The starting design is a nanobody set against an acetyltransferase, a ribosomal protein N-acetylase. Its CDR1 and CDR3 loops reach between a helical stretch of the target and the neighboring strands, while CDR2 lies along the helical side. Every structure and binding effect described here is computed, with nothing measured in the lab.

The target sequence is: MIRTKRLIIKPLTGDELKKHIASPEELANGMGLIPSQTLADENTKEAIINDLLPNLEDSNKDPLFYTMWMIIEKNKRAIVGGICFHGEPDKNGEIEIGYGTDYEYRNKGIMTEAIAGLIQWLKNDNRVKKIRAETEADNISSVRVLEKNHFNVFQSKDDSVILKLELK

The starting nanobody is: QVKLEESGGGLVQAGGSLRLSCAASGSLFFIIRTGWFRQAPGKEREFVADIKLGRGPTYYADSVKGRFTIYRDNYKNTVYLQMNSLKPEDTAVYYCNAKRFFRPREYWGQGTQVTVSS

The two are predicted to dock like this:
């Protein structure tokens, strides 16, 4: 669990992911939280069923790198978005992150703060040397979130951009 | 970014077979679904088949069920569409499509022509 000024960033267990698939509202309400619309969509459900849960069933995998991390705004008691890793660090120490913020919470510095907290947490893991993220080239807000966290553009192709941050 | 490149189209006689390939490159993490759509001249693009990431459940349009098979080669990051018992109605441009987790955007290939002659 990662804590920032406004946020709690909580990794879900396999059981919590199963509850989320069945009813995002019941999972959130059981935690005393307002549910996220972004985390409740069909693409998220498909990713949990077909990717996250199978990897979490593998006891040889570190579950913290194969689950969904829920972003919670403390004062509103609301789930405001999510972060996922694309597996454990590779042989070069590189990890990929993906993230989404509910529309109502965008442009309030929430994702910038969440990614900053995640970076500090990752610095304590000796396996992690660099972080990669990809976003649409015209998604100015997402690029700014990453640049504020000191990511640098690594590659621009057609309609997407890859940014990287060196940690070690 | 995800780049999708289709191949394997061509001209074939009715009753024949073709195998389409969709090679994916770029950032392949977070792809939750890869599939095929097709568009005949003057018609709307229609779903053909898809395969989900992970365990790989497959789904097919009724018009191709039993004749077409979608499958994945994990080593080549390539999704194939095996098309058997082709009919003139299968004539279309076939497009590869992929969807990423945490992004509303879908990715499309340039398309490959399949022409089935009587």
């Amino acid at each position: 669990m990662i804590r920032t000024k406004r946020l709690i960033i909580k990794p879900l267990t396999g059981d919590e992911l199963k509850k989320h698939i069945a009813s995002p509202e019941e999972l959130a309400n059981g935690m005393g939280l307002i549910p996220s619309q972004t985390l409740a969509d069909e693409n998220t459900k498909e990713a949990i069923i077909n990717d996250l849960l199978p990897n979490l069933e593998d006891s040889n995998k570190d579950p913290l790198f194969y689950t969904m991390w829920m972003i919670i705004e403390k004062n509103k008691r609301a789930i405001v978005g999510g972060i996922c890793f694309h597996g454990e660090p590779d042989k070069n120490g590189e990890i990929e992150i993906g993230y989404g913020t509910d529309y109502e919470y965008r442009n309030k510095g929430i994702m910038t703060e969440a990614i900053a907290g995640l970076i500090q947490w990752l610095k304590n893991d000796n396996r992690v040397k660099k972080i990669r993220a990809e976003t649409e080239a015209d998604n100015i807000s997402s690029v700014r979130v990453l640049e504020k966290n000191h990511f640098n553009v690594f590659q621009s192709k057609d309609d997407s951009v890859i940014l990287k941050l060196e940690l070690k | 970014q995800v780049k999708l490149e289709e191949s394997g189209g061509g001209l074939v006689q009715a009753g024949g077979s073709l195998r389409l390939s969709c090679a994916a490159s770029g950032s392949l993490f977070f792809i939750i679904r890869t599939g095929w759509f097709r568009q005949a001249p003057g018609k709307e693009r229609e779903f053909v088949a898809d395969i989900k990431l992970g365990r790989g459940p497959t789904y097919y349009a009724d018009s191709v069920k039993g004749r077409f098979t979608i499958y994945r080669d994990n080593y080549k990051n390539t999704v194939y569409l095996q098309m058997n018992s082709l009919k003139p109605e299968d004539t279309a441009v076939y497009y590869c499509n992929a969807k990423r987790f945490f992004r509303p955007r879908e990715y499309w290939g340039q398309g490959t022509q399949v022409t089935v002659s009587s």

Residues are numbered sequentially along each chain, without an antibody numbering scheme. Each design mutates the best binder so far, called the template, and is compared with it.

What happens when the binder's phenylalanine 102 and arginine 105 both go to serine? In CDR3, Phe102 nestles against the target's Leu39 and the strands around Gly82 and Gly98 to Gly100, while Arg105 forms a salt bridge with its Asp159. The model finds this design less likely to bind and cannot place it reliably. Serine can replace neither a large ring nor a positive charge, and either loss could be responsible.

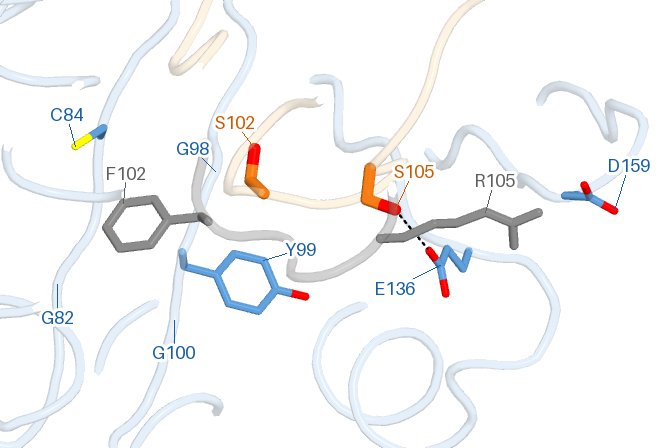
Phenylalanine 102 and arginine 105 to serine, near target Gly98 to Gly100 and Asp159, with old side chains gray, new ones orange and target residues blue. These views use one predicted model apiece and draw its polar contacts as dashes; the text counts only contacts that most of the models share.

How does phenylalanine 30 to leucine fare? This CDR1 ring lies against the target's Cys84 to His86, Glu96 and Ile97, with a backbone hydrogen bond to His86. By the model, the design is far more likely to bind, and it becomes the template. The pose shifts: Leu30 meets the target's Ala47, Asp51 and Leu52, and its backbone bonds to Asp51. The binder's Phe29 also gains Asp51, Leu52 and Tyr66. The smaller side chain may let the loop settle toward the helix.

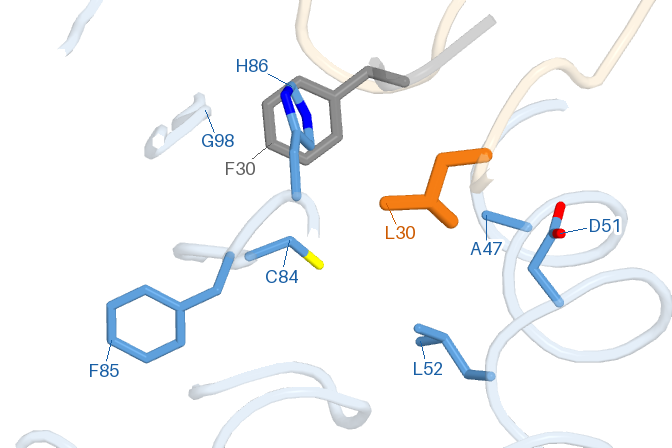
Phenylalanine 30 to leucine, with target Ala47, Asp51, Leu52 and Cys84 to His86.

What about isoleucine 32 to phenylalanine? The binder's Ile32, also in CDR1, rests on the target's helix at Asn43, Glu46 and Ala47. Binding becomes far less likely in the model, and no dependable pose emerges. The ring is probably too bulky for a spot so close to the helix.

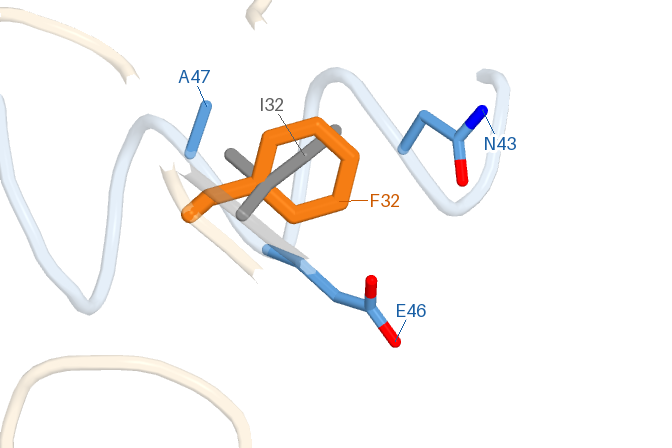
Isoleucine 32 to phenylalanine, with target Asn43, Glu46 and Ala47.

What does phenylalanine 101 to serine do? This CDR3 residue covers the target's Asn43, Thr44, Ala47 and Cys84, and its backbone bonds to His86. The model rates the design far less likely to bind and leaves its placement uncertain. A small polar side chain presumably leaves that surface unfilled.

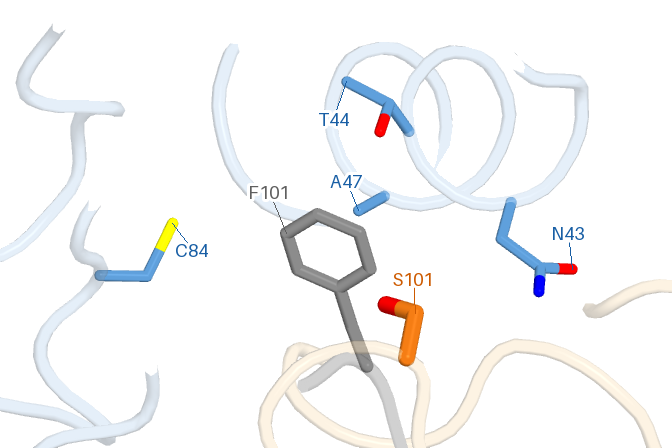
Phenylalanine 101 to serine, laid onto the template's pose, with target Asn43, Thr44, Ala47 and Cys84.

And leucine 30 to arginine? The binder's Leu30 touches the target's Ala47, Asp51 and Leu52. This design is far less likely to bind by the model, which finds no convincing pose. Although Asp51 offers an opposite charge, a long, charged side chain may fit poorly in this partly nonpolar space.

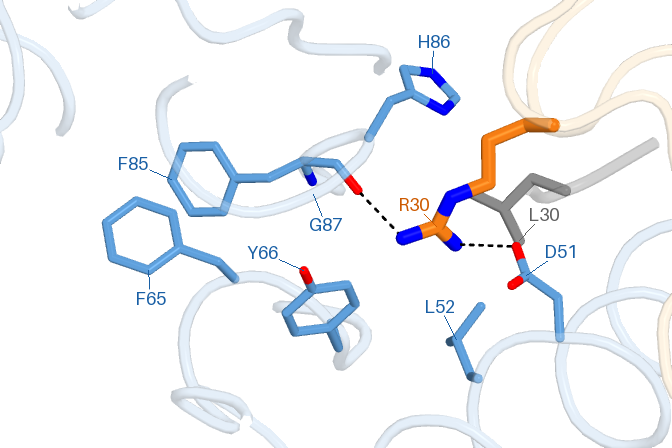
Leucine 30 to arginine, with target Asp51, Leu52, Tyr66 and His86.

Where does arginine 55 to threonine lead? In the template, this CDR2 arginine leans on the target's Ile49. Predicted binding becomes far more likely, and the mutation is carried forward. Thr55 sits against the target's Lys45 and Glu46, hydrogen bonding to Glu46 through both backbone and side chain. A short residue with a hydroxyl seems to hold the loop close to this acid.

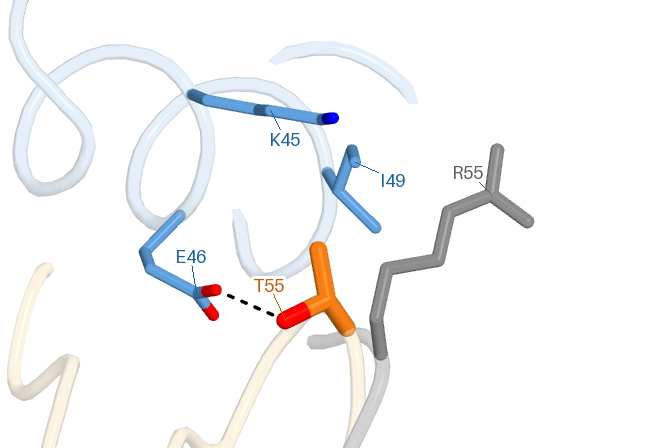
Arginine 55 to threonine, with target Lys45, Glu46 and Ile49.

How do phenylalanine 29 to leucine and leucine 53 to alanine work together? The binder's Phe29 spans the target's Asp51, Leu52, Tyr66 and His86, while Leu53 in CDR2 only grazes Glu46 and Asn50. The pair is less likely to bind, according to the model. Leu29 no longer reaches Leu52, and Ala53 contacts Asn50. Backbone hydrogen bonds from the binder's Ile31 to the target's Asn50 and from its Gly54 to Glu46 disappear. These losses may matter, though neither mutation can be singled out.

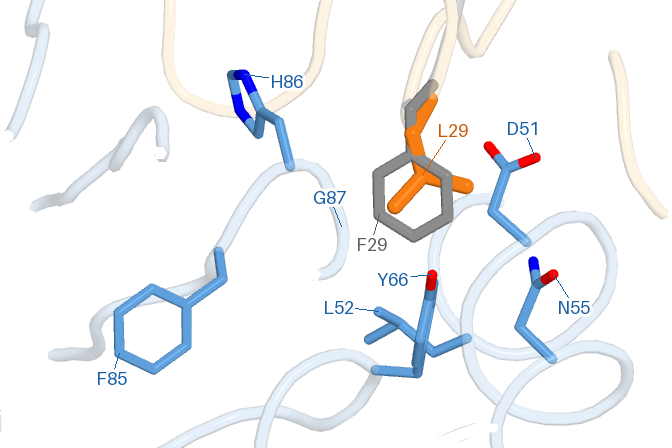
Phenylalanine 29 to leucine, with target Asp51, Leu52, Tyr66 and His86.

What if lysine 52 to glycine accompanies leucine 53 to alanine? In CDR2, Lys52 lies along the target's Glu46, and Leu53 brushes Glu46 and Asn50. The model makes binding far less likely. Gly52 hardly reaches Glu46, Ala53 meets Asn50, and the binder again loses the backbone bonds from Ile31 and Gly54. Trimming both side chains may loosen the loop, and it removes a positive charge beside an acidic surface.

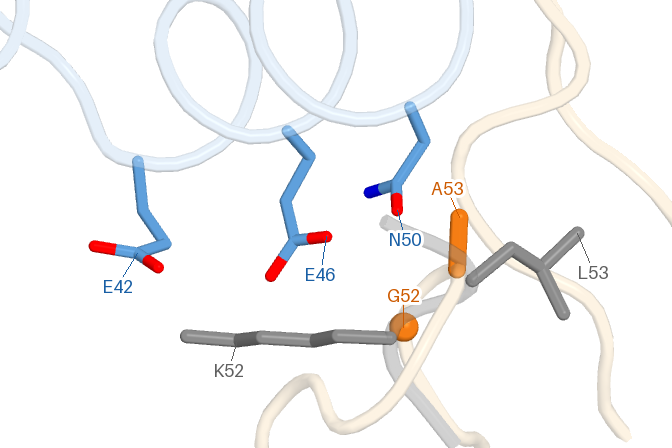
Lysine 52 to glycine and leucine 53 to alanine, with target Glu42, Glu46 and Asn50.

What comes of glycine 54 to alanine? This CDR2 glycine contributes a backbone hydrogen bond to the target's Glu46. The design is less likely to bind in the model. Ala54 keeps the bond and adds contact with the target's Glu46, Ile49 and Asn50, so the contacts do not explain the drop. The loop may need a backbone shape that glycine adopts most easily.

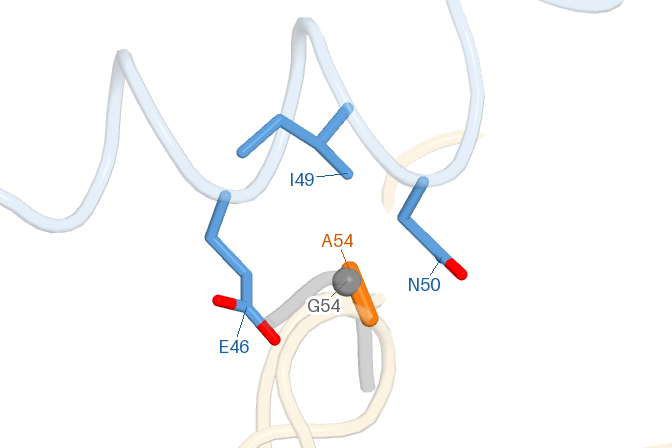
Glycine 54 to alanine, with target Glu46, Ile49 and Asn50.

What about leucine 30 to tyrosine with glycine 54 to histidine? The binder's Leu30 sits by the target's Ala47, Asp51 and Leu52, and Gly54 bonds to Glu46. The computed chance of binding falls sharply, with no trustworthy pose. Both mutations put rings where smaller residues served better, so either could be crowding the interface.

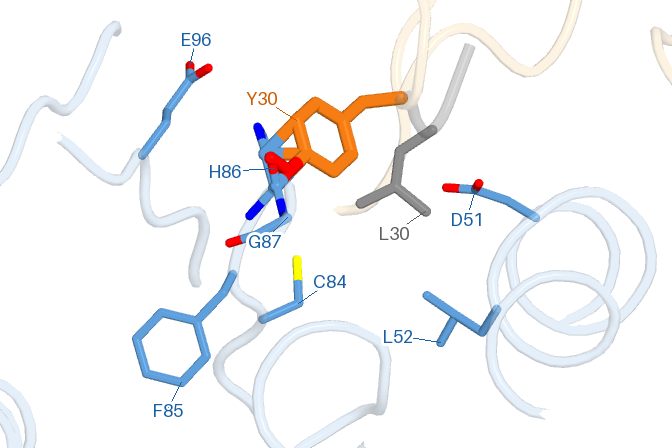
Leucine 30 to tyrosine, with target Asp51, Leu52 and Cys84 to Gly87.

How do proline 57 to isoleucine and phenylalanine 101 to leucine fare? Pro57 in CDR2 has no lasting contact with the target, while Phe101 covers its Asn43, Thr44, Ala47 and Cys84. The model judges this design more likely to bind, and both mutations enter the template. Ile57 also stays clear of the target, and Leu101 keeps the helix contacts but gives up Cys84. The binder's Phe29 gains the target's Phe85 and its Phe102 gains Met68, while Leu30 leaves Ala47 and Leu52. Neighboring side chains may settle better, but the credit cannot be divided between the mutations.

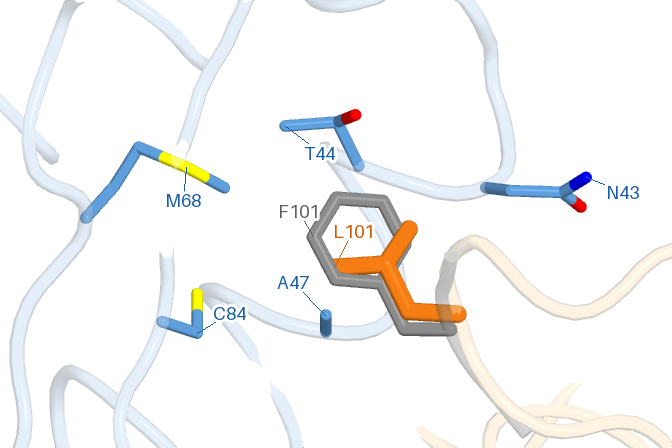
Phenylalanine 101 to leucine, with target Asn43, Thr44, Ala47, Met68 and Cys84.

What follows from serine 27 to threonine with glycine 54 to asparagine? Ser27 in CDR1 skims the target's His86 and Glu96, and Gly54 bonds to its Glu46. By the model, binding is far less likely. Thr27 remains peripheral, and Asn54 bonds to the backbone of the target's Asn50, but the binder's Leu30, Ile31 and Thr55 lose their backbone bonds. Position 54 is the likelier cause, though this design does not isolate it.

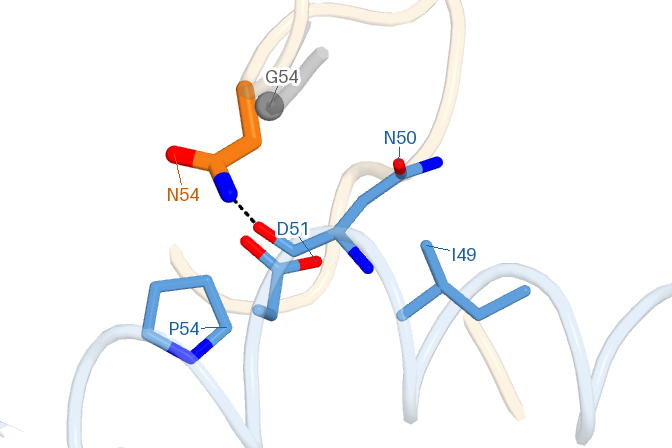
Glycine 54 to asparagine, with the old binder laid onto the new pose, near target Ile49, Asn50 and Asp51.

What does threonine 55 to lysine change? The binder's Thr55 holds the target's Glu46 through backbone and side chain. This design comes out far less likely to bind in the model. Lys55 keeps the backbone bond, touches the target's Ile49 and forms a salt bridge with its Glu42, but the side-chain bond to Glu46 is gone. As with arginine here, a long, flexible cation seems a poor substitute for a short hydroxyl.

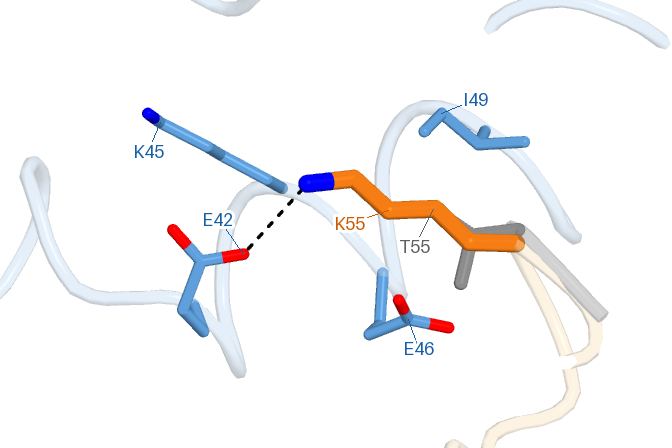
Threonine 55 to lysine, with target Glu42, Lys45, Glu46 and Ile49.

How about glycine 54 to glutamate? The mutation replaces the CDR2 residue whose backbone bonds to the target's Glu46. The model considers the result far less likely to bind. Glu54 lies against the target's Asn50, close to the like charge of Asp51, and the binder's Ile31 and Thr55 lose their hydrogen bonds. Repulsion probably adds to the cost of having any side chain here.

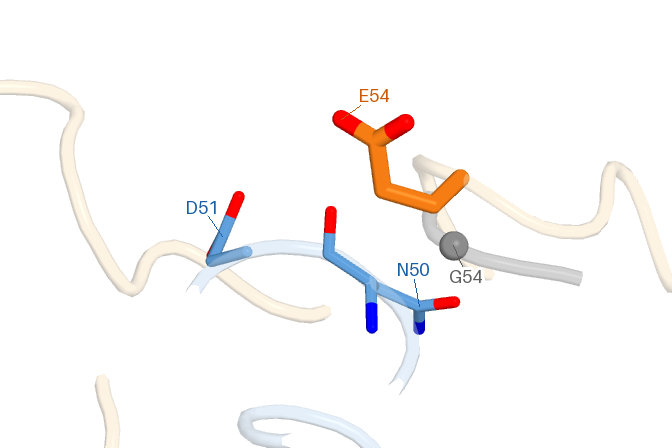
Glycine 54 to glutamate, with the old binder laid onto the new pose, near target Asn50 and Asp51.

What happens with isoleucine 32 to proline plus leucine 53 to alanine? The binder's Ile32 rests on the target's Asn43, Glu46 and Ala47, and Leu53 lightly touches Glu46 and Asn50. Modelled binding is less likely. Pro32 misses Ala47, Ala53 meets Asn50, and the binder's Ile31 loses its backbone bond. Proline may distort CDR1, but that bond has vanished in every design with Ala53, so the cause stays open.

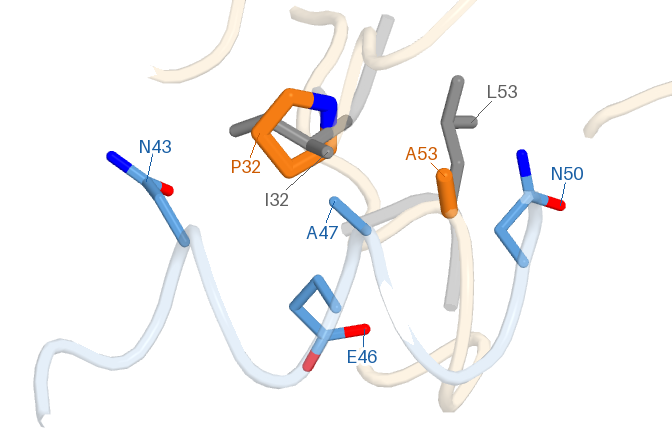
Isoleucine 32 to proline and leucine 53 to alanine, with target Asn43, Glu46, Ala47 and Asn50.

And leucine 101 to alanine? The binder's Leu101 lies over the target's Asn43, Thr44 and Ala47. The model sees a far lower likelihood of binding. Ala101 scarcely reaches the helix, and the neighboring Phe102 slips away from the target's Gly82 and Gly100. Together with the serine result, this suggests that position 101 needs nonpolar bulk.

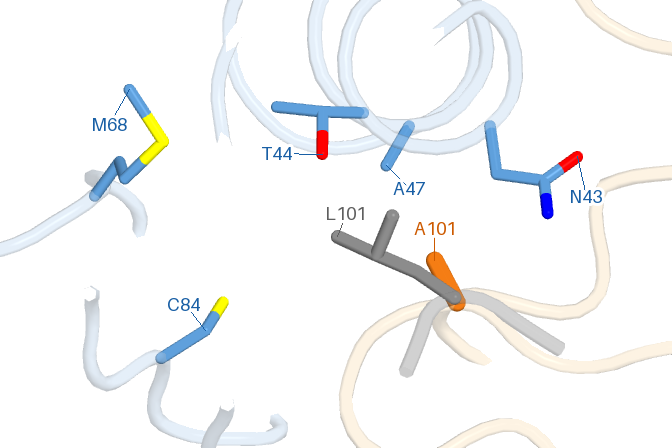
Leucine 101 to alanine, with target Asn43, Thr44, Ala47, Met68 and Cys84.

What does glycine 54 to methionine bring? In the template, the binder's Gly54 meets the target only through its backbone bond to Glu46. The design is far less likely to bind, by the model. Met54 touches the target's Ile49 and Asn50, but the bond to Glu46 goes, as does the one from the binder's Ile31. Nonpolar side chains evidently fit no better than glycine here, perhaps because the loop must run so close to the helix.

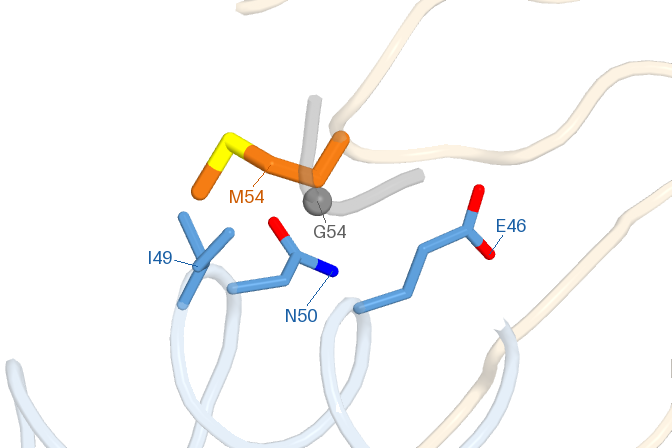
Glycine 54 to methionine, with target Glu46, Ile49 and Asn50.

How does isoleucine 32 to lysine fare? The binder's Ile32 contacts the target's Asn43, Glu46 and Ala47. In the model, the mutation leaves the design far less likely to bind. Lys32 hydrogen bonds to Asn43 but loses Glu46 and Ala47. The site appears to prefer a compact, nonpolar shape, even with an acid nearby.

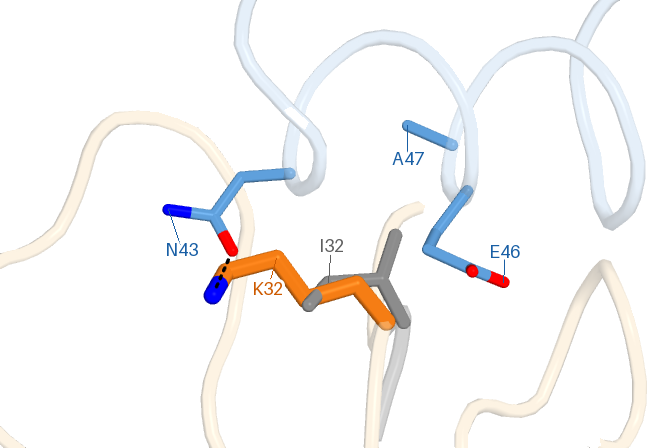
Isoleucine 32 to lysine, with target Asn43, Glu46 and Ala47.

The best design overall carries phenylalanine 30 to leucine, arginine 55 to threonine, proline 57 to isoleucine and phenylalanine 101 to leucine. The model places it confidently and rates it far more likely to bind than the start.

Its sequence is: QVKLEESGGGLVQAGGSLRLSCAASGSLFLIIRTGWFRQAPGKEREFVADIKLGTGITYYADSVKGRFTIYRDNYKNTVYLQMNSLKPEDTAVYYCNAKRLFRPREYWGQGTQVTVSS

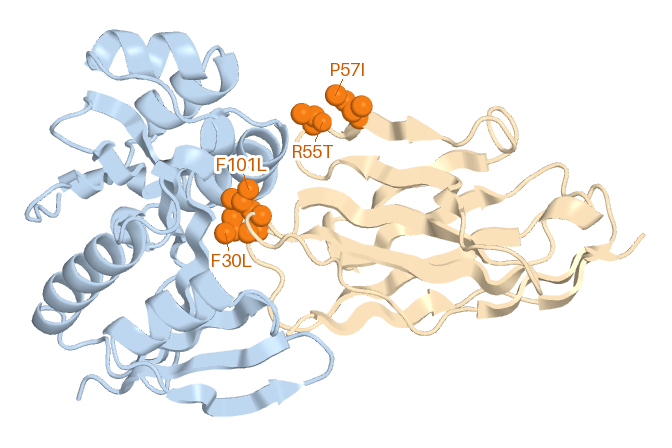
The final complex, with the target pale blue, the binder pale orange and side chains that differ from the start as orange spheres.

For this target, the predictions favor nonpolar side chains of the right size in the binder's CDR1 and CDR3. Leucine suits position 30, finally beside the target's Cys84 and His86, while isoleucine at 32 and leucine or phenylalanine at 101 cover the helix around Asn43 and Ala47. The binder's Phe29 and Phe102 make broad contacts, and its Arg103 and Arg105 pair with the target's acidic Glu134, Glu136, Asp138 and Asp159, though none of these binder residues is mutated alone.

Along the helix, the predictions favor close hydrogen bonding, from the binder's Gly54 and Thr55 to the target's Glu46, and from the backbones of Leu30 and Ile31 to Asp51 and Asn50. They argue against any side chain at 54, long cations at 30, 32 or 55, aromatic rings at 30 or 32, and small residues at 101.